User: The target is DNA-binding protein HU-beta from Arcicella.

Target sequence: MTKQALIEAIAVKTHHAEGLVSEIIEAFKSEVMQQVSSGNQITIRRFGTFKSVTRKAKVLRKIQSKEIVELPERTIVKFVPSKEFKVEGSRSLQASDDY

Starting minibinder: SDEEMREFVRIMTELIRSVFKEGAEKSPRAREVVKEFREKVRGASPTERFAEGMTAFFEIERILDEES

Computed backbone of the complex, before any changes:
Amino acid sequence: MTKQALIEAIAVKTHHAEGLVSEIIEAFKSEVMQQVSSGNQITIRRFGTFKSVTRKAKVLRKIQSKEIVELPERTIVKFVPSKEFKVEGSRSLQASDDY
Amino acid sequence: SDEEMREFVRIMTELIRSVFKEGAEKSPRAREVVKEFREKVRGASPTERFAEGMTAFFEIERILDEES
Repeated sequence: MTKQALIEAIAVKTHHAEGLVSEIIEAFKSEVMQQVSSGNQITIRRFGTFKSVTRKAKVLRKIQSKEIVELPERTIVKFVPSKEFKVEGSRSLQASDDY
Repeated sequence: SDEEMREFVRIMTELIRSVFKEGAEKSPRAREVVKEFREKVRGASPTERFAEGMTAFFEIERILDEES
């Protein structure tokens, strides 16, 4: 499912315009990133906490081109689920290729 | 409620999948994040997989924003 197809489905389900749904999704992303980068945490009861962690720089090498790809040291958003939050094992996502 | 949370998880999972696909197509850095995610969640519980997926989602979104 593409992002646009997901937006359309949500718009139909909620009876809202696609533009509004898209704006809310982007606002969610931006607000979490902004708050966490400011040193705050976002905790949602029975779901989890969004917080910052620092990732070490990493150097990647493409085998055939010998091109070097580098991931710099960076602060990212980490999601830590609460003890009460459970995802059922019947979800369609798998480690192999769907996520 | 529990039904609302299940639906939220389903929706977020599809958003994460969409972003992983876009990122892996557009960015070697994002592709590496997806690869690391897959290795990290091998044998993980569904909850751990979702949590790692949320974390990777924000990392990929930042990469794509920086590279746009």

Expert: Every structure described here, and every gain, loss or lack of effect, is computed rather than measured.

User: The first round changes the binder by Glu14→Val + Arg62→Gln. What happens?

Expert: The pair is expected to enhance affinity, and it becomes the parent. In the binder's first helix, Val14 keeps glutamate's contacts with target Met1 and Leu6, plausibly suiting these nonpolar neighbors better. In the third helix, Gln62 trades arginine's contact with target Met33 for a hydrogen bond to the Thr75 backbone. Either change could be responsible.

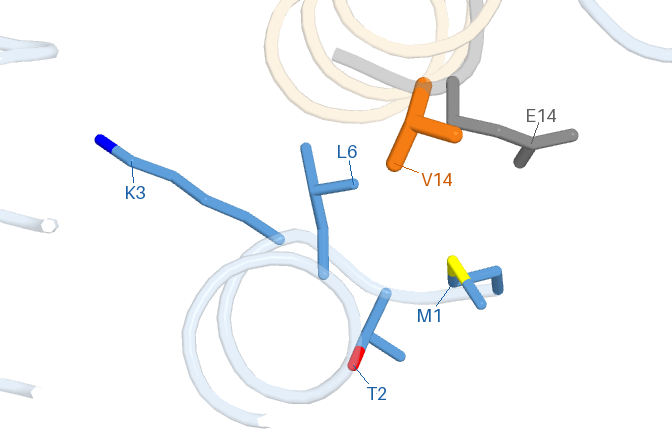
Glu14→Val near target Met1, Thr2, Lys3 and Leu6, with the old side chain gray, the new one orange and target residues blue. Only one of the repeated predictions is pictured each time, with dashes for its possible hydrogen bonds; the text counts only contacts that most of the models share.

User: What about Phe58→Leu + Gln62→Tyr + Asp65→Phe?

Expert: Predicted binding is sharply reduced. Binder Phe58, in the third helix, lies against target Lys29, Val32, Met33, Phe50 and Val77; the smaller leucine holds only Phe50 and Val77. Tyr62 loses the backbone hydrogen bond, and Phe65 finds no stable partner. An underfilled hydrophobic patch is one likely cost.

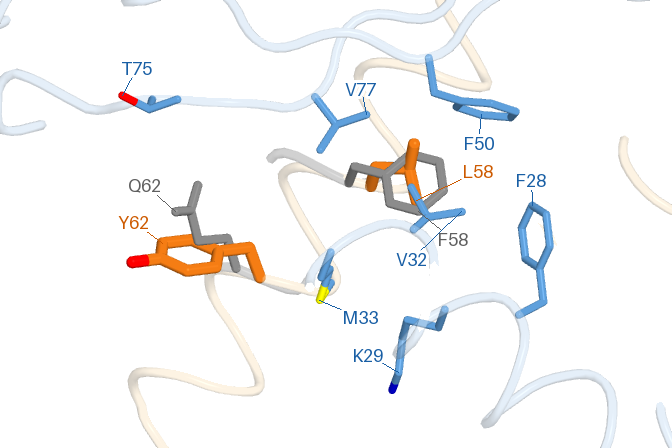
Phe58→Leu and Gln62→Tyr with target Lys29, Val32, Met33, Phe50, Thr75 and Val77.

User: And Arg6→Gln + Glu25→Arg, in the first helix?

Expert: Predicted binding is essentially unchanged, so the parent stays. Where arginine only grazed target Glu88, Gln6 hydrogen-bonds to the backbone of Lys86 and Glu88, without evident benefit. Binder position 25 has no lasting target contact either way.

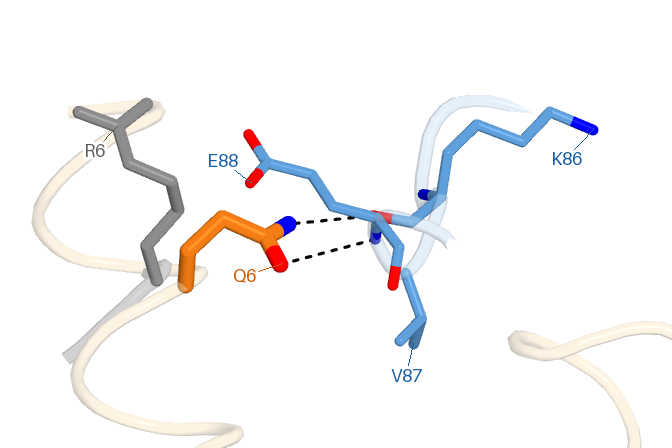
Arg6→Gln beside target Lys86, Val87 and Glu88.

User: How does Val14→Ala + Ala24→Val fare?

Expert: It is predicted to bind worse. Ala14 still reaches target Leu6 but lets go of Met1, and Val24 loses alanine's contact with target Tyr99. A methyl group may be too small at 14, though the two changes aren't separated.

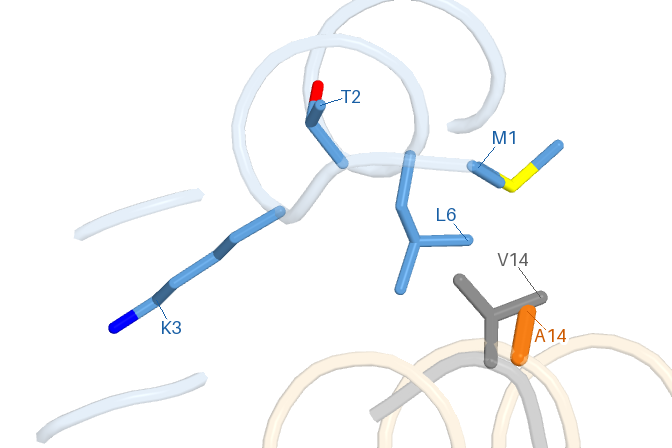
Val14→Ala near target Met1 and Leu6.

User: Next is Phe20→Ala + Phe50→Ser + Glu59→Trp.

Expert: This is predicted to weaken binding greatly, and the variant cannot be placed reliably on the target. In the parent, binder Phe50 nestles among target Phe47, Phe79, Phe85 and Val87, while Glu59 forms salt bridges with target Arg55 and Arg74. Binder Phe20 has no persistent contact. A polar serine in that oily cluster and the lost negative charge are both plausible causes.

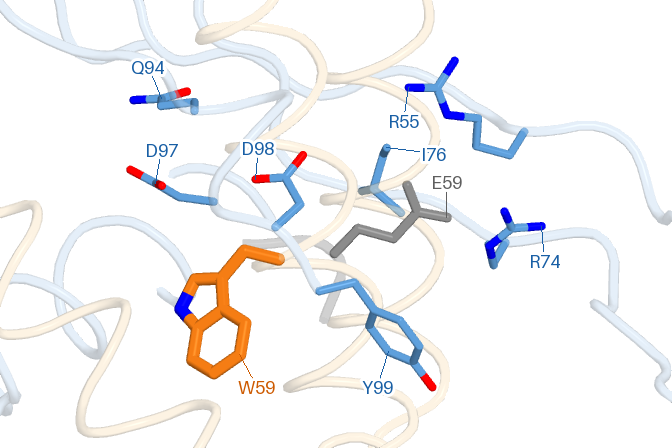
Glu59→Trp, with the variant laid onto the parent's pose, near target Arg55, Arg74 and Ile76.

User: What comes of Leu15→Tyr + Val34→Ala + Phe58→Tyr?

Expert: The modelled interaction gets much weaker. Tyr15, in the first helix, keeps leucine's partners, target Lys3, Leu6 and Ile25. Tyr58 likewise keeps phenylalanine's, and Ala34 gains target Tyr99. These contacts don't explain the drop, though hydroxyl groups may be costly in such largely nonpolar surroundings.

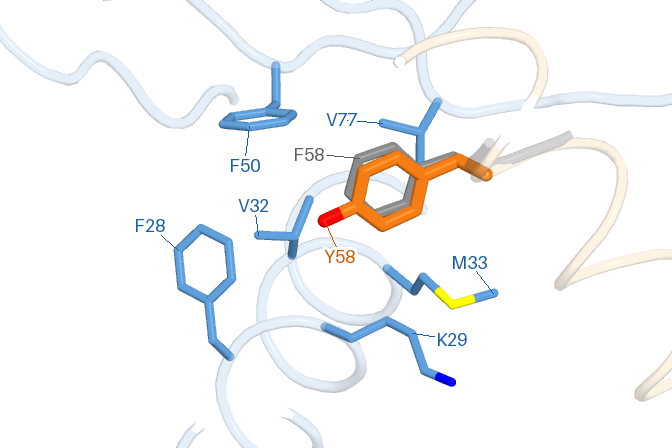
Phe58→Tyr among target Phe28, Lys29, Val32, Met33, Phe50 and Val77.

User: And Asp2→Glu + Glu7→Val + Arg49→Gln?

Expert: Together they are expected to reduce affinity. Val7 gives up the first helix's salt bridge to target Lys13, the clearest loss. Binder position 2 had only brushed target Arg46, and position 49 stays at the fringe, near target Gln94.

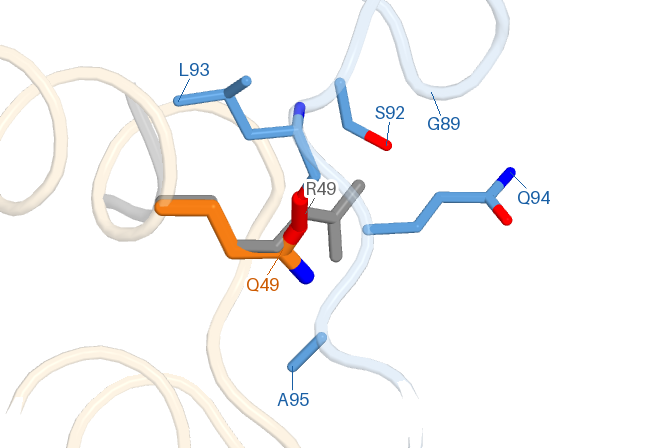
Arg49→Gln near target Ser92, Leu93 and Gln94.

User: What does Val14→Ala + Glu32→Gly + Phe58→Ala do?

Expert: The variant is predicted to bind far worse. Ala14 merely skims target Met1, and Ala58 retains just a faint contact with target Val77. In the second helix, Gly32 loses the salt bridge to target Lys58 and most contact with Leu60 and Leu71; glycine can also destabilize helices. The drop exceeds that of the earlier Ala14 variant, suggesting that position 32, 58 or both matter.

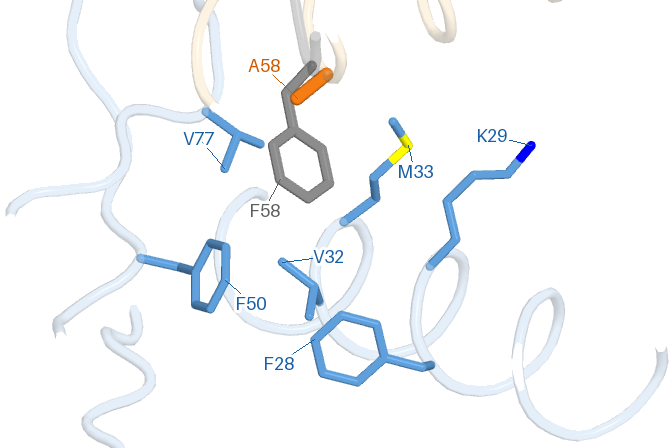
Phe58→Ala with target Val32, Met33, Phe50 and Val77.

User: How about Arg6→Gln + Glu59→Asp + Asp65→Arg?

Expert: Predicted binding is improved, and this becomes the new parent. Gln6 hydrogen-bonds to the target Lys86 backbone. The shorter Asp59 keeps target Arg74 and Ile76 but loses Arg55. Where Asp65 hardly reached the target, Arg65 hydrogen-bonds to Ser30 and rests against Met33, despite the like charge of nearby Lys29. Since Gln6 appeared in a neutral round, the gain may come from 59 or 65.

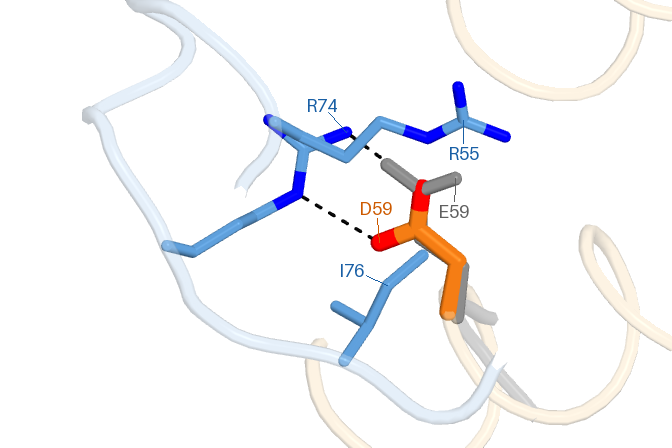
Glu59→Asp beside target Arg55, Arg74 and Ile76.

User: What follows from Met5→Val + Ile16→Trp + Gln62→Trp?

Expert: The modelled interaction gets weaker. Val5 keeps target Phe47 and Phe85, while Trp16 loses target Tyr99. Trp62 lies along target Pro72, Arg74 and Ile76 but gives up the Thr75 hydrogen bond. Tyr62 lost it too, hinting that this bond is worth more than aromatic bulk.

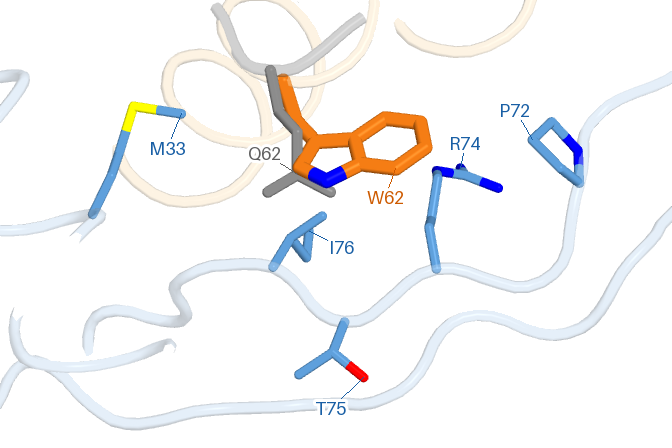
Gln62→Trp near target Pro72, Arg74, Thr75 and Ile76.

User: And Phe8→Tyr + Glu36→Met + Arg49→Lys?

Expert: Predicted affinity stays about level, and the parent is kept. Tyr8 holds target Phe47 but not Phe28, and Lys49 shifts from target Tyr99 to Leu93. Met36 loses its salt bridge to target Lys58, perhaps tolerably because binder Glu32 also pairs with that lysine.

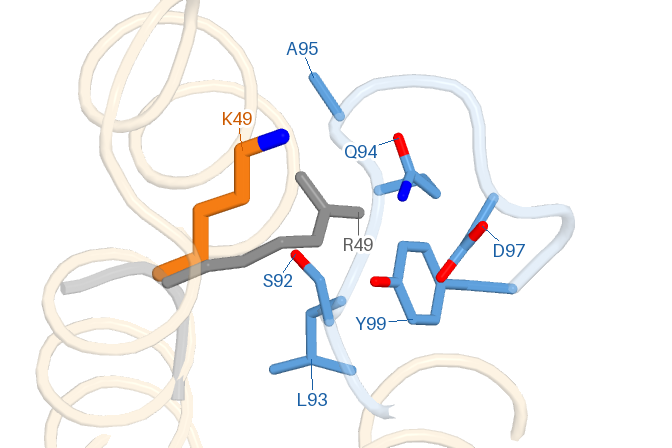
Arg49→Lys near target Leu93, Gln94 and Tyr99.

User: What about Lys40→Glu + Ala51→Ile?

Expert: Predicted binding is much the same, so neither is adopted. Glu40 removes a like-charge encounter with target Arg55 but forms no lasting contact. Ile51 adds target Phe85 to alanine's Phe79 and Pro81, while binder Thr47 and Phe50 lose some contact, possibly offsetting it.

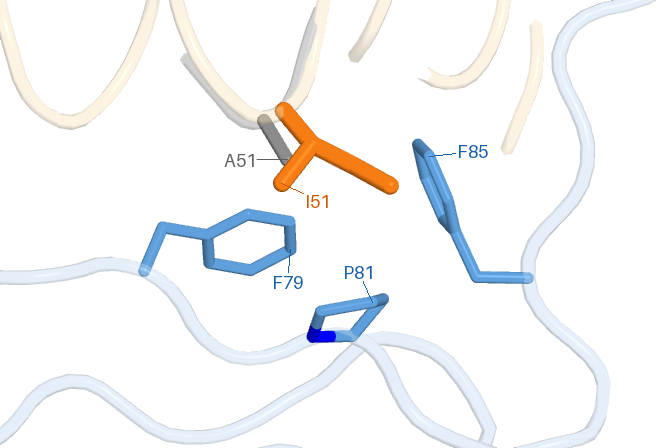
Ala51→Ile against target Phe79, Pro81 and Phe85.

User: Next comes Leu15→Phe + Phe50→Trp + Ala51→Asp.

Expert: These are expected to reduce affinity severely. Phe15 adds target Ile7, and Trp50 and Asp51 keep their predecessors' partners, so lost contacts at these positions aren't the explanation. Asp51 puts a charge against nonpolar target Phe79 and Pro81, probably at a cost, and the larger rings may crowd their sites.

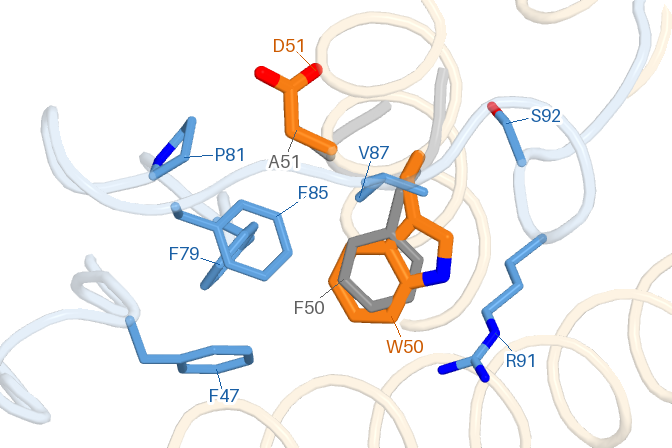
Phe50→Trp and Ala51→Asp with target Phe47, Phe79, Pro81, Phe85 and Val87.

User: How does Val9→Met + Phe37→Tyr + Thr47→Ile turn out?

Expert: It is predicted to bind about as well as the parent, which stays. Ile47 spreads over more of the target's loop, including Lys86 and Leu93, but loses threonine's hydrogen bond to the Val87 backbone, perhaps an even trade. Met9 swaps target Val87 for Leu93, and Tyr37 keeps target Tyr99.

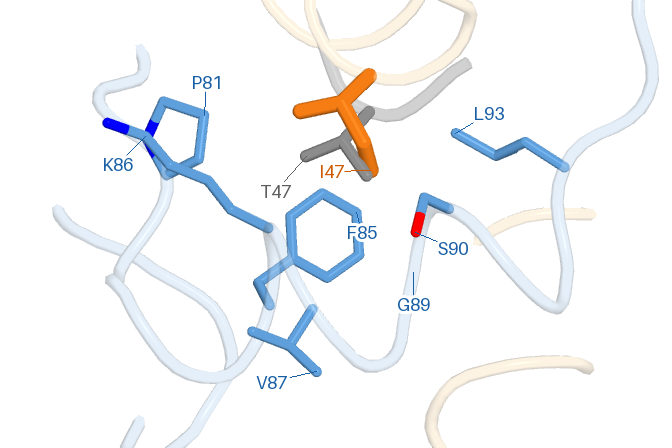
Thr47→Ile along target Pro81, Phe85, Lys86, Val87 and Leu93.

User: And Phe37→Val + Phe50→Val + Glu52→Gln?

Expert: Predicted binding is again roughly unchanged, and nothing carries forward. Val37 loses target Tyr99, position 52 stays clear of the target, and Val50 keeps only target Val87. The contacts don't explain why so much loss is tolerated, but binder position 50 apparently doesn't require a ring.

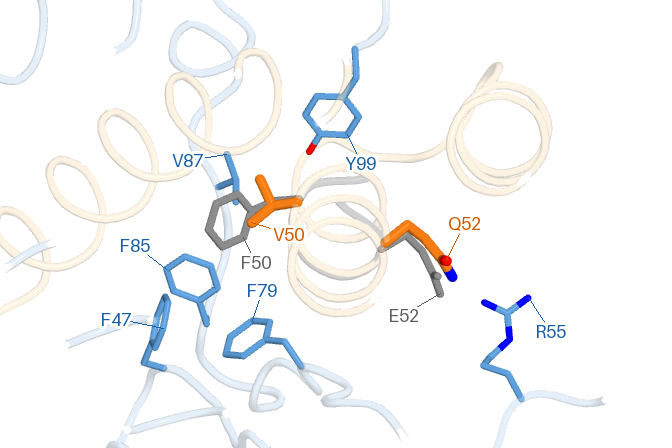
Phe50→Val and Glu52→Gln with target Phe47, Arg55, Phe79, Phe85 and Val87.

User: What happens with Phe37→Trp + Arg49→Leu?

Expert: The modelled interaction holds about steady, leaving the parent in place. Trp37 adds target Leu93 and Ala95 to Tyr99, while Leu49 moves from target Tyr99 to Gln94. Contacts with this tail reshuffle from round to round, suggesting it is a loose anchor.

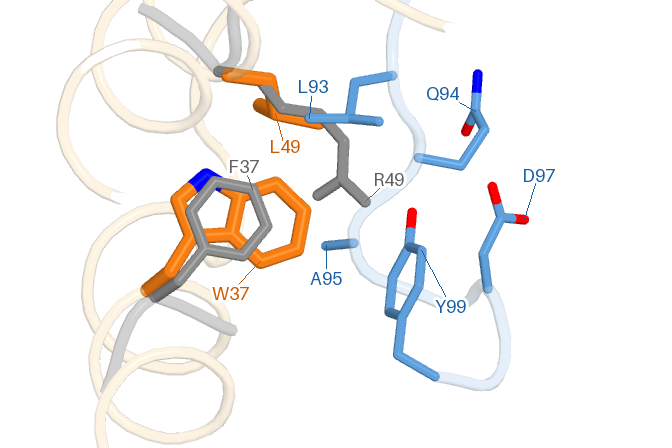
Arg49→Leu and Phe37→Trp near target Leu93, Gln94, Ala95 and Tyr99.

User: What about Glu32→Arg + Arg49→Met + Ala51→Leu?

Expert: The combination is predicted to weaken binding substantially. Arg32 replaces the salt bridge to target Lys58 with a like charge, making repulsion a natural suspect. Met49 moves to target Gln94, as leucine did in a neutral round. Leu51 keeps target Phe79 and Pro81; isoleucine was tolerated there, but leucine's shape might fit less well.

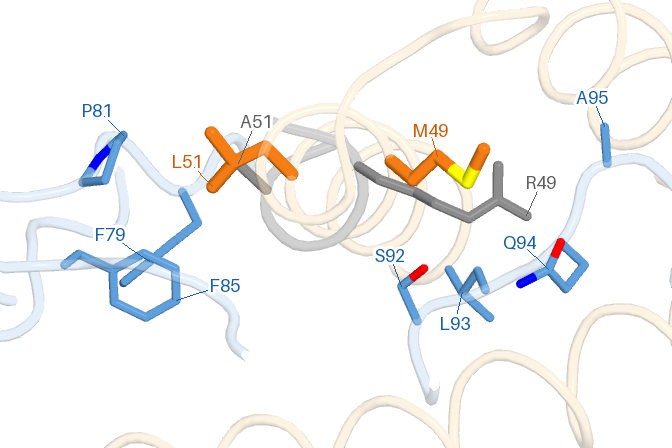
Arg49→Met and Ala51→Leu with target Phe79, Pro81, Phe85 and Gln94.

User: And Pro46→Gly + Phe57→Asn + Phe58→Trp?

Expert: Predicted binding is reduced. Gly46 loses most of proline's contact with target Val87 and Gly89, and Asn57 loses target Lys29. Trp58 keeps phenylalanine's partners and adds target Phe28 and Lys29, so it either fits less well or fails to offset those losses.

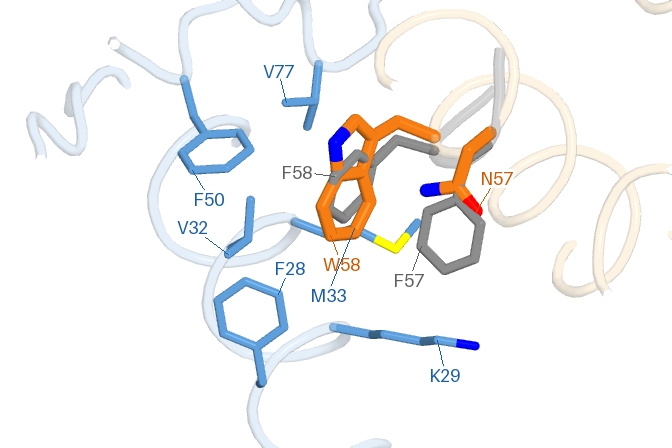
Phe58→Trp and Phe57→Asn with target Phe28, Lys29, Val32, Met33, Phe50 and Val77.

User: Which design comes out best overall?

Expert: The parent from the ninth round, carrying Arg6→Gln + Glu14→Val + Glu59→Asp + Arg62→Gln + Asp65→Arg. It is predicted to bind far better than the start, with a confidently modelled interface.

Final sequence: SDEEMQEFVRIMTVLIRSVFKEGAEKSPRAREVVKEFREKVRGASPTERFAEGMTAFFDIEQILREES

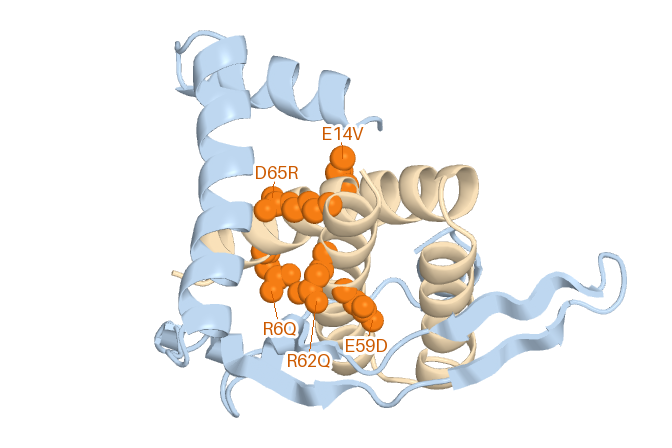
The final complex, with the target pale blue, the binder pale orange and side chains that differ from the start as orange spheres.

User: So what does this target want from a binder?

Expert: The predictions favor nonpolar side chains of the right size, flanked by acidic and polar partners, though every inference rests on combined changes.

Binder Phe58 covers target Val32, Met33, Phe50 and Val77, and every variant replacing it is predicted to bind worse. Val14 and Leu15 suit the patch around target Leu6. Binder positions 50 and 51 face the target's Phe79 region and favor hydrophobic residues: phenylalanine or valine at 50, alanine or isoleucine at 51.

Around these, the predictions favor acids at binder 7, 32 and 59, facing target Lys13, Lys58 and Arg74. They also favor glutamine at 62 for the target Thr75 backbone, and possibly arginine at 65 for target Ser30.

They argue against aromatics at binder 15 or 62, alanine at 14, serine or tryptophan at 50, aspartate or possibly leucine at 51, and a positive charge at 32. Extra contact with the target's tail brings no evident predicted gain.